Researcher: The surface this binder covers is mostly helical, with many nonpolar side chains and some loop near the end of the chain. It belongs to the nucleoid-associated protein Synpcc7942_0464 from Synechococcus elongatus.

The target sequence: MAGKGFGFSLGKMKELADAFKKAQQVQEGAKQVQEDLNNMEIEGQAQGGLVKVWVSGNQEPLRAEIAPEALNEGAEVLSELVAAAMKDAYQKSTAAMKEKMEALTAGLGIPGL

The starting minibinder, 80 residues long: NLEYILRTAFEAAREEIEEVREAVEEDEDLSDDEKDELIKRAAKDAIRNLFEVLYRQFGSNPFDRFLIEIVLKILEKAVA

A model of the two together, with the target as the first chain:
């Protein structure tokens, strides 16, 4: 070992290299997670299902369904129901993303993320 | 494609940090603690720049944003 500071600098660089390797492992595993999310259909709803909206696990809009009873509410209320169903679908898709990525990081031994 | 950009950006960040490490090690007037602090600062700066680039290009996509934030947390823990 030649230089005084060389050991400290190498130790810090090792920690950084290990962190970059872990980050790359997560990125590589995320490919399958993204494909799994793309193949999901997630239902959001408002007012007990008067309006339903489906998105993929990656929040791509798929379809919507409006019950005939919802038409009796008028345009203003119907618009609020659509927005609420969209919000519900978005929140569920976000939760699915989080759940699958947490499973990935846990499977790679990267705690606390 | 986020995968390609992440790999390229990781390599660029590593090389940037290594360049600073080499320059710092050649400076015989710096103590070991000063050398470590300069390398740590360079690593923090490289990671911040990486995050800004990735967020600018991919931050509007929810999956990409979630992945970028996980990657950032891993790297930030290493330089804390």
């Amino acid at each position: 070992m030649a230089g005084k500071g060389f050991g400290f600098s190498l130790g810090k660089m090792k920690e950084l290299a290990d962190a970059f390797k872990k980050a790359q492992q997560v990125q590589e595993g995320a490919k399958q997670v993204q494909e799994d999310l793309n193949n999901m259909e997630i239902e959001g709803q408002a007012q007990g299902g008067l309006v339903k909206v489906w998105v993929s696990g990656n929040q791509e809009p798929l379809r919507a369904e409006i019950a005939p009873e919802a038409l009796n509410e008028g345009a203003e209320v119907l618009s609020e129901l659509v927005a609420a169903a969209m919000k519900d679908a978005y929140q569920k898709s976000t939760a699915a993303m989080k759940e699958k990525m947490e499973a990935l990081t846990a499977g790679l031994g990267i705690p606390g993320l | 494609n986020l995968e390609y950009i992440l790999r390229t950006a990781f390599e660029a960040a590593r090389e940037e940090i290594e360049e600073v490490r080499e320059a710092v090690e050649e400076d015989e007037d710096l103590s070991d603690d000063e050398k470590d602090e300069l390398i740590k600062r360079a690593a923090k700066d490289a990671i911040r720049n990486l995050f800004e680039v990735l967020y600018r290009q991919f931050g509007s996509n929810p999956f990409d944003r979630f992945l970028i934030e996980i990657v950032l947390k891993i790297l930030e823990k290493a330089v804390a």

Modeller: The binder meets that surface mainly through its first and third helices. The structures and binding effects here are all predictions rather than measurements, and could be mistaken. Each design is compared with the current lead, initially the starting sequence.

Researcher: Does Glu3Arg with Glu18Lys impair binding?

Modeller: No, predicted binding is left intact. In the binder's first helix, Glu3 forms a salt bridge with target Lys31. Arg3 gives that up but hydrogen-bonds to target Gln34 and, through the backbone, Gln27, which may compensate. Binder position 18 only grazes target Met13 to begin with. Neither change is kept.

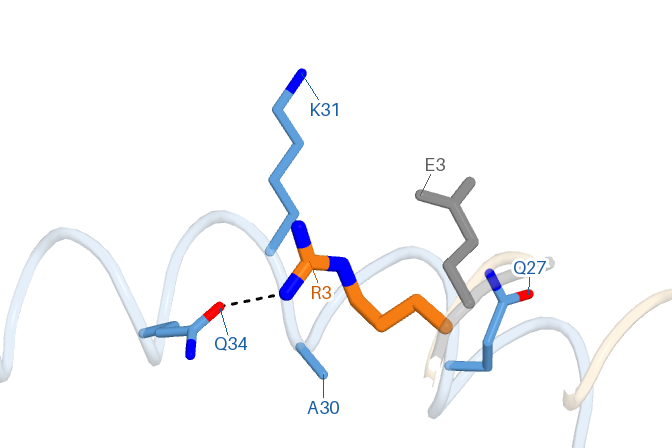
Glu3Arg near target Gln27, Lys31 and Gln34, with the old side chain gray, the new one orange and target residues blue. The close-ups each come from a single predicted structure, whose polar contacts are dashed; the discussion ignores those that don't recur across predictions.

Researcher: What happens if we go with Phe63Ile?

Modeller: Predicted binding gets much weaker. Phe63, on the binder's third helix, rests against target Ala30, Val33, Gln34, Leu37 and Met101. Isoleucine keeps Leu37 and picks up target Met97 but loses the rest. Being hydrophobic is apparently not enough; the ring's breadth probably matters. Phe63 stays.

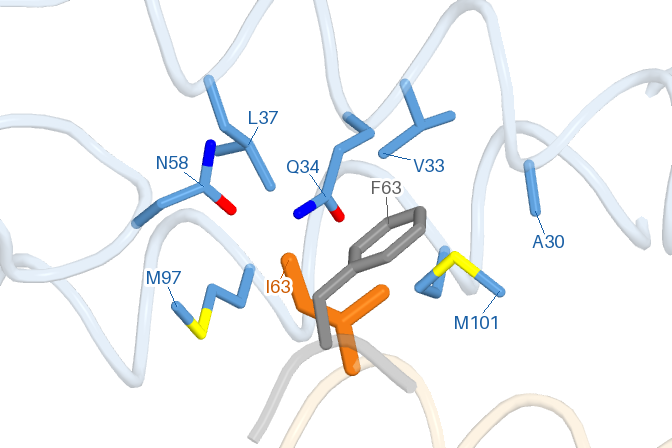
Phe63Ile among target Ala30, Val33, Gln34, Leu37, Met97 and Met101.

Researcher: I'm worried Phe66Trp might wreck binding. Should I be?

Modeller: Binding is predicted to worsen, so we leave it out. One turn further along that helix, Phe66 lies against target Met97, Lys98 and Met101. Tryptophan retains only Met101, suggesting that its larger ring system fits this patch poorly.

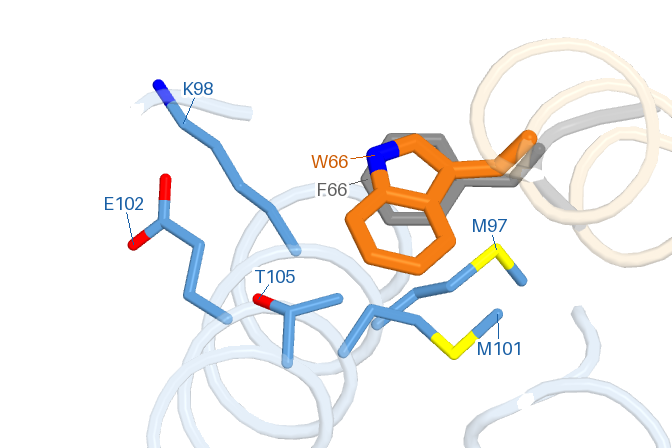
Phe66Trp beside target Met97, Lys98 and Met101.

Researcher: Briefly, what is the expected effect of Asp64Asn?

Modeller: Essentially none is expected. Asp64, in the binder's third helix, only brushes target Gln34, and asparagine has no stable contact. The charge seems to matter little, and the current lead stands.

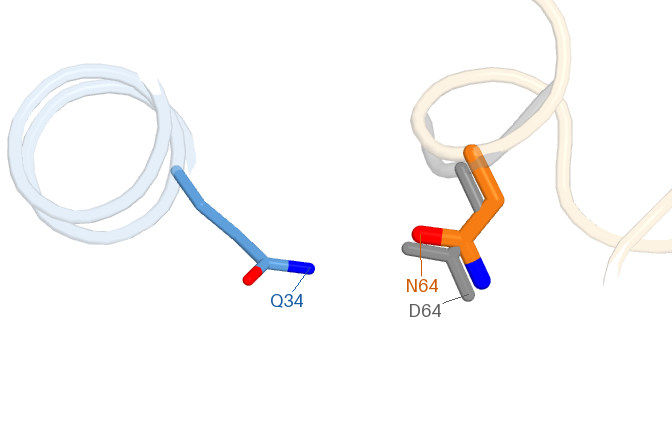
Asp64Asn with target Gln34.

Researcher: Describe how the Ile74Ala design binds compared with the current lead.

Modeller: Far more weakly, in the prediction. Ile74 reaches from the binder's third helix to target Ala19, Lys22 and Ala23 on a helix and Ile110 and Leu113 in a loop. Alanine merely skims Ala19. New backbone hydrogen bonds elsewhere apparently cannot replace that nonpolar packing, so Ile74 stays.

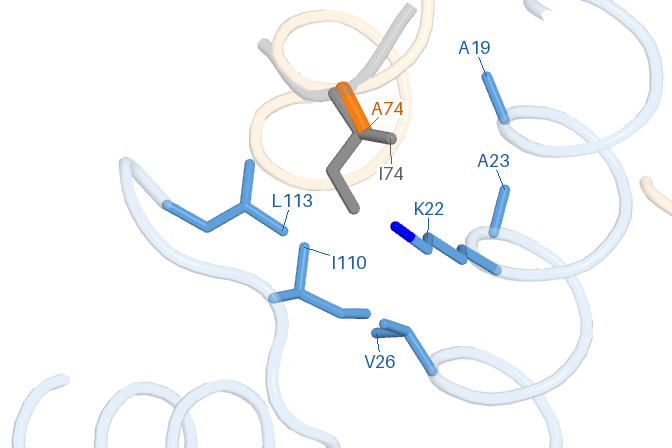
Ile74Ala among target Ala19, Lys22, Ala23, Ile110 and Leu113.

Researcher: Does Glu3Phe impair binding?

Modeller: No, modelled binding is about the same. The salt bridge to target Lys31 goes, while the ring spreads over target Gln27, Ala30, Lys31 and Gln34. Binder Phe63 and Leu67 lose some packing, so gains and losses may cancel. The change is not adopted.

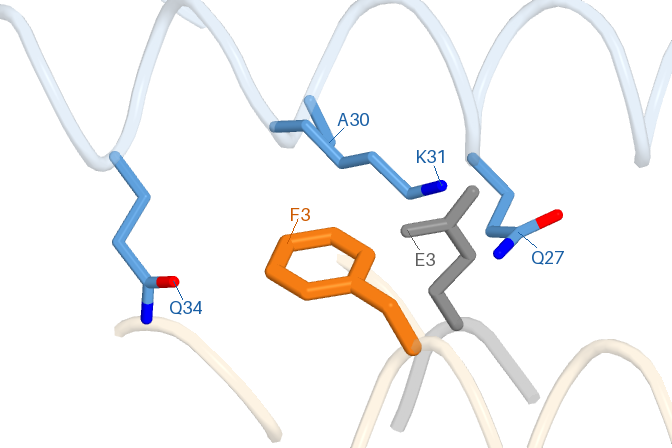
Glu3Phe beside target Gln27, Ala30, Lys31 and Gln34.

Researcher: What happens to binding with Leu75Ala?

Modeller: It is predicted to fall sharply. Leu75, on the binder's third helix, covers target Ala19 and Phe20, and alanine holds neither. Binder Ala13 also loses touch with Phe20. A long nonpolar side chain seems necessary to bury this patch, and we retain leucine.

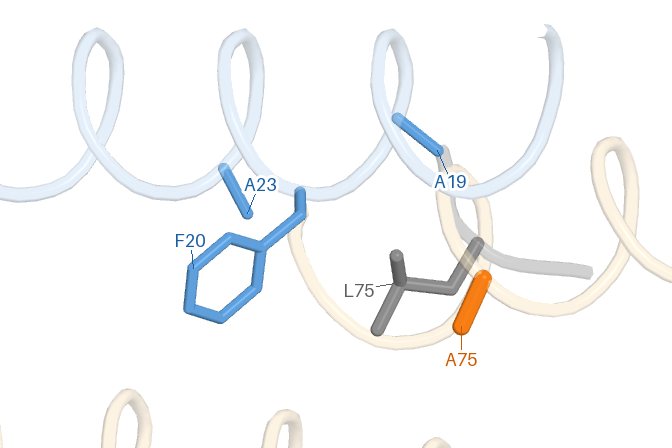
Leu75Ala near target Ala19, Phe20 and Ala23.

Researcher: Should I worry about Arg21Asn together with Lys73Glu?

Modeller: No, the pair is predicted to leave binding alone. In the binder's first helix, the shorter Asn21 keeps target Met13 but loses Ser9. In the third, position 73 touches target Leu113 with either charge, presumably through the side chain's carbon stem. Binder Lys77 gains a hydrogen bond to the backbone of target Gly112. Neither change carries forward.

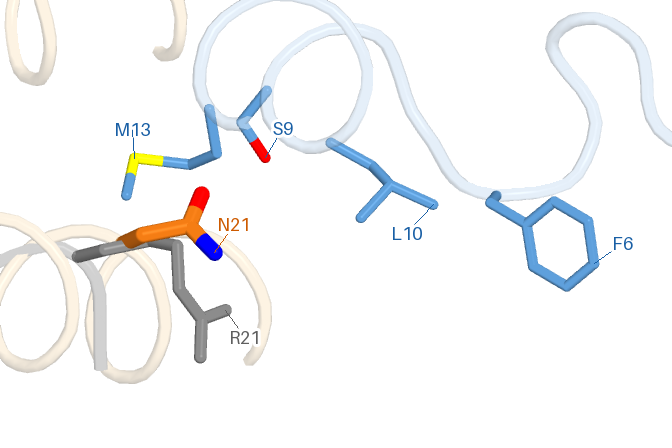
Arg21Asn near target Phe6, Ser9, Leu10 and Met13.

Researcher: In short, what should I expect from Leu6Lys with Asp36Phe?

Modeller: No real effect on computed binding. Lys6, in the binder's first helix, leans on target Gln27 as leucine does. Phe36, in the second, keeps aspartate's contact with target Phe8 and adds Lys12, but extra nonpolar surface here seems to buy little. The current lead is unchanged.

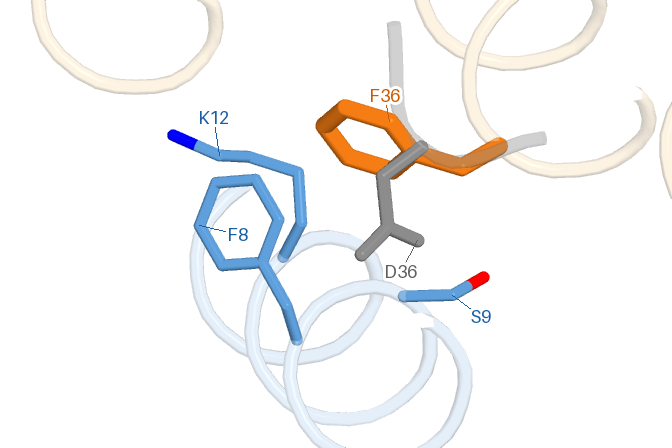
Asp36Phe beside target Phe8, Ser9 and Lys12.

Researcher: How does a design with Ala43Leu and Phe63Asp compare with the current lead?

Modeller: It is predicted to bind far more weakly and is dropped. No reliable bound arrangement emerges, so its contacts are unknown. In the current lead, second-helix Ala43 hardly reaches target Leu16, whereas Phe63 fills a largely nonpolar site. Putting a charge there is the likelier cause, though the changes are not separated.

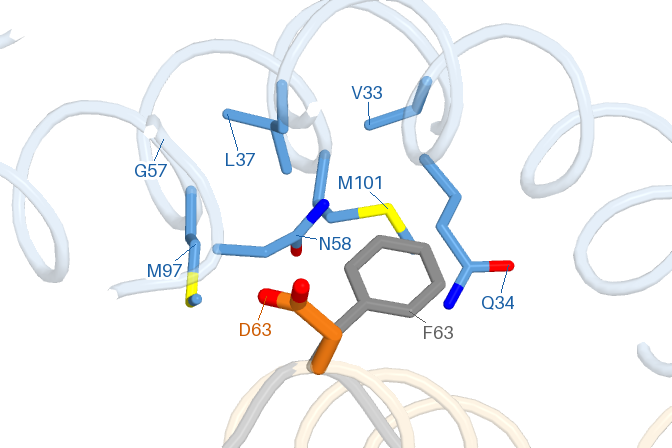
Phe63Asp laid onto the earlier design's pose, near target Val33, Gln34, Leu37 and Met101.

Researcher: Is binding impaired by Asp32Ser?

Modeller: No, it holds steady in the prediction. Asp32, in the binder's second helix, sits against target Gly5, while serine just grazes target Phe6. This outlying contact looks dispensable, but there is no gain to keep.

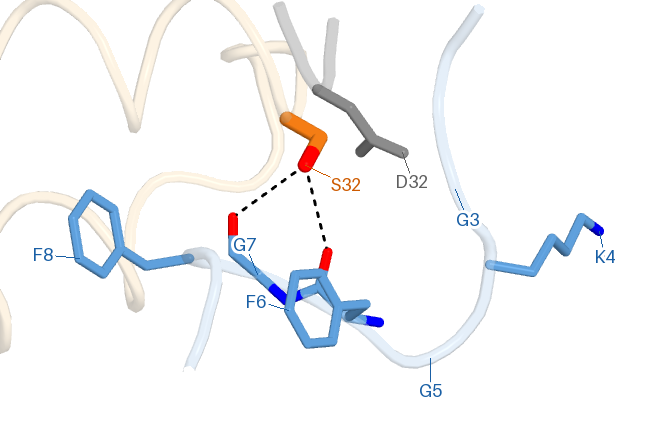
Asp32Ser near target Gly5, Phe6 and Phe8.

Researcher: What if we go with Ile17Ala?

Modeller: Predicted binding gets weaker. From the binder's first helix, Ile17 fits against target Met13, Leu16 and Phe20, a hydrophobic stripe along one helical face. Alanine only brushes Leu16 and probably leaves the stripe poorly covered. Ile17 stays.

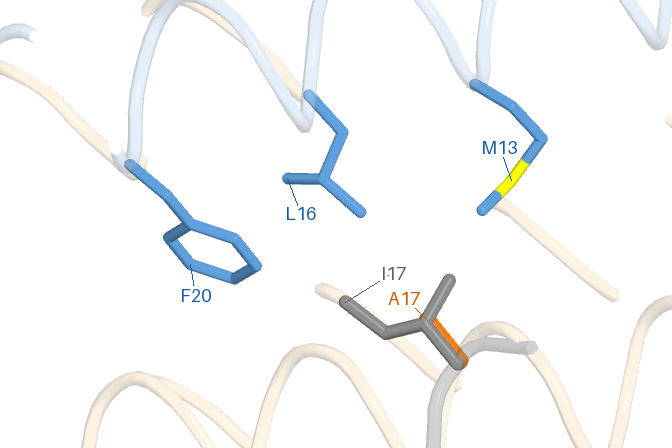
Ile17Ala facing target Met13, Leu16 and Phe20.

Researcher: I'm concerned Arg65Asn with Ala78Leu might hurt binding. Should I be?

Modeller: Yes, binding is predicted to worsen. Both are in the binder's third helix, where position 65 has no lasting target contact either way. Ala78 touches target Leu16; leucine adds target Glu15 and Ala19 and a backbone hydrogen bond to Lys12. However, binder Val71 loses target Ala23, and binder Ile74 loses target Leu113. The added bulk may shift the helix, though Arg65Asn could contribute. Both are set aside.

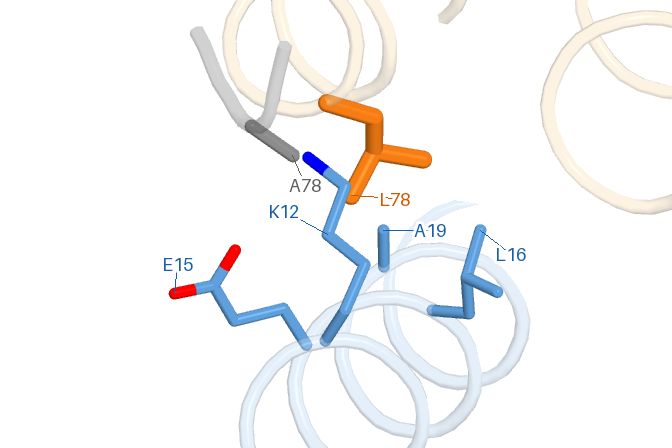
Ala78Leu near target Lys12, Glu15, Leu16 and Ala19.

Researcher: What is the expected effect of Phe63Asp with Ala78Phe?

Modeller: It is expected to diminish binding greatly, so neither is kept. The binder cannot be placed on the target with any certainty. Aspartate replacing the well-packed Phe63 is again a suspect, and a ring at binder position 78 might also crowd target Leu16.

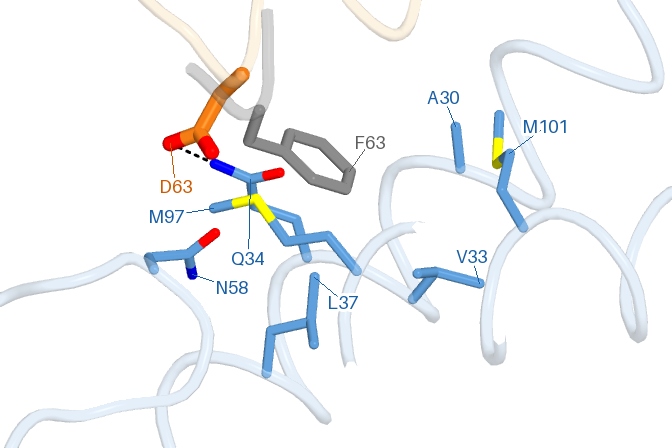
Phe63Asp with target Ala30, Val33, Gln34, Leu37 and Met101.

Researcher: Describe binding with Glu25Asp and Ile74Lys, relative to the current lead.

Modeller: It is predicted to be far weaker, with no trustworthy bound structure. Shortening Glu25, in the binder's first helix, could cost its contact with target Phe6 and hydrogen bond to target Ser9. Lys74 would bring a charge to where isoleucine meets target Ala19, Ile110 and Leu113. Given Ile74Ala, I suspect that change more, but both are discarded.

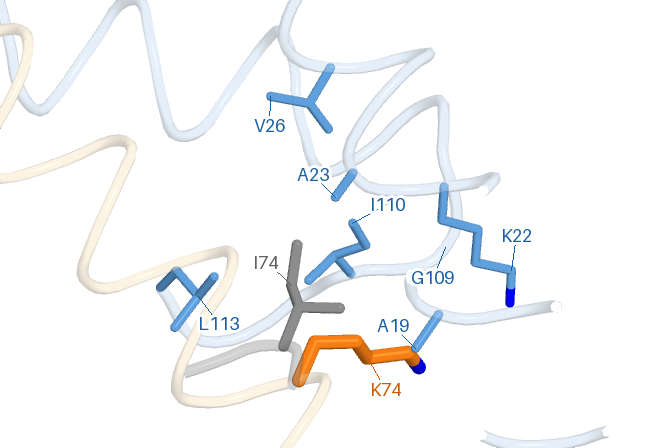
Ile74Lys with target Ala19, Lys22, Ala23, Ile110 and Leu113.

Researcher: Does Phe66Glu with Lys77Val impair binding?

Modeller: No, computed binding is roughly unchanged. Glu66 keeps the ring's contacts with target Met97, Lys98 and Met101, and the nearby lysine may make its charge tolerable. Further along the binder's third helix, Lys77 only skims target Pro111, and valine makes no stable contact. The current lead remains.

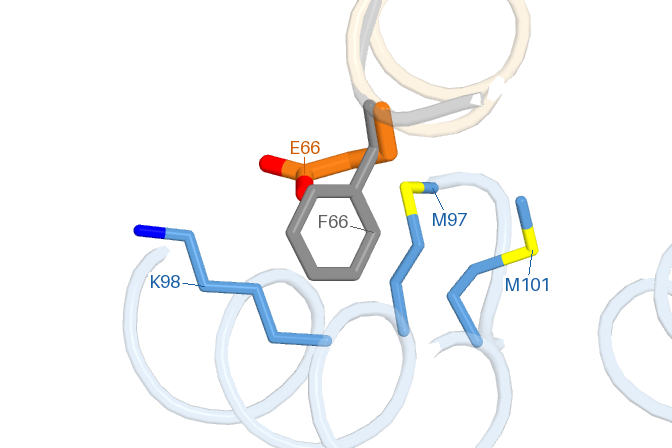
Phe66Glu beside target Met97, Lys98 and Met101.

Researcher: What happens if we go with Arg14Gln and Val71Met?

Modeller: Predicted binding improves, and this design becomes the current lead. Gln14, in the binder's first helix, still meets target Phe20, and Met71, in the third, still meets target Ala23. Binder Leu67 gains target Gln27, while binder Glu3 loses packing against target Lys31. These contacts do not explain the gain well. Flexible methionine might fit more closely over the small alanine, but neither change can be credited alone.

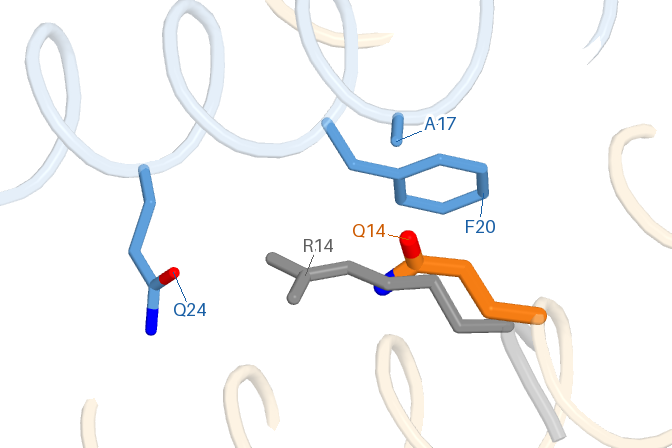
Arg14Gln near target Ala17, Phe20 and Gln24.

Researcher: Should I worry about adding Ala80Asn to that design?

Modeller: No, it seems to leave predicted binding alone. Neither residue engages the target steadily from the binder's tail end. Small contact gains elsewhere bring no clear benefit, so Ala80 stays.

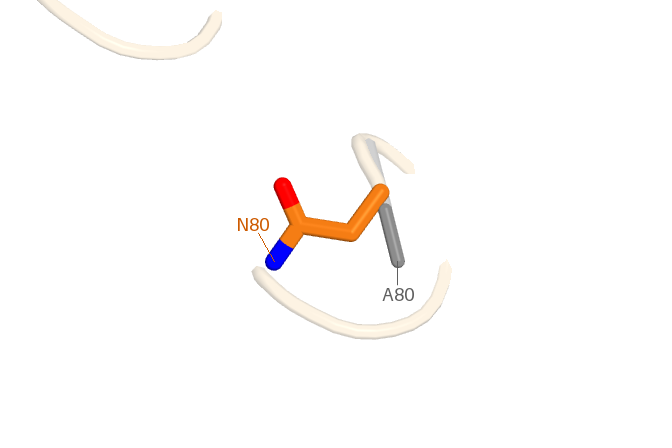
Ala80Asn, with no target residue close enough to draw.

Researcher: A short answer: what is the expected effect of Phe66Leu?

Modeller: It is expected to enhance binding, and it is kept. In the current lead, Phe66 touches target Met97 and Lys98; leucine holds both and reaches target Met101 too. With tryptophan unfavorable and glutamate tolerated in a pair, this patch seems to suit a side chain slimmer than an aromatic ring.

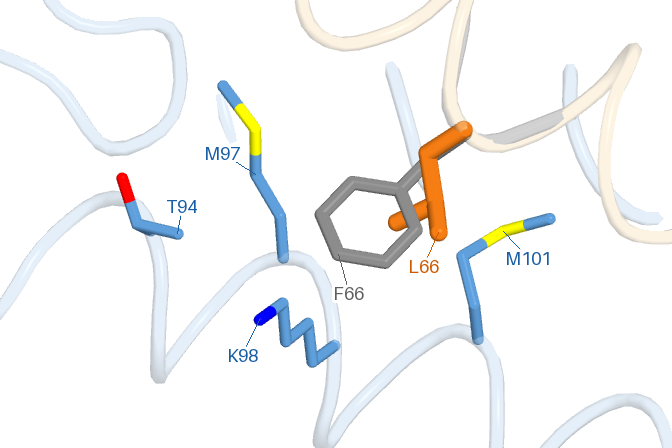
Phe66Leu beside target Thr94, Met97, Lys98 and Met101.

Researcher: Which design is best overall?

Modeller: The one carrying Arg14Gln, Phe66Leu and Val71Met. It is predicted to bind far better than the start, with a confidently modelled interface.

Its sequence: NLEYILRTAFEAAQEEIEEVREAVEEDEDLSDDEKDELIKRAAKDAIRNLFEVLYRQFGSNPFDRLLIEIMLKILEKAVA

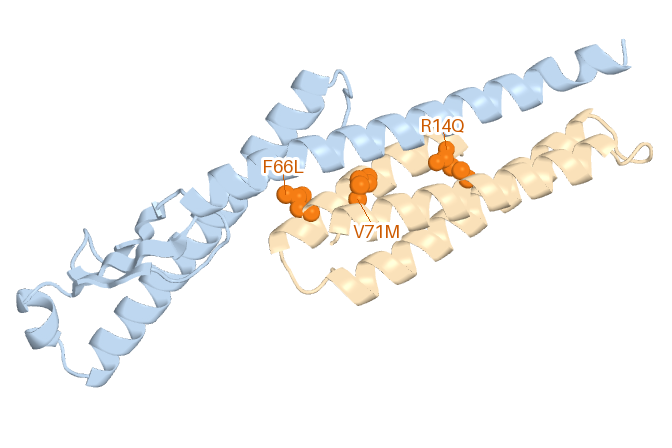
The whole final complex, with the target pale blue, the binder pale orange and side chains that differ from the start as orange spheres.

Researcher: So what does this target want from a binder?

Modeller: The predictions favor well-fitted nonpolar side chains, especially on the binder's third helix. Position 63 wants a broad ring against target Val33, Leu37 and Met101. Ile74 needs its bulk to join the target's helix near Ala19 to the loop holding Ile110 and Leu113. Binder Leu75 and first-helix Ile17 supply substantial aliphatic side chains around target Phe20. Leucine does best of the residues tried at binder position 66, and Gln14 with Met71 is favored as a pair.

The predictions argue against trimming binder positions 17, 74 or 75 to alanine, or using isoleucine at 63 or tryptophan at 66. Charge at 63 or 74 and extra bulk at 78 also look unfavorable, though that evidence comes from paired changes. Binder positions such as 3, 32, 36, 64 and 80 accept the substitutions tried without predicted benefit, so the fit along the central hydrophobic surface appears to matter more than added contacts at its edges.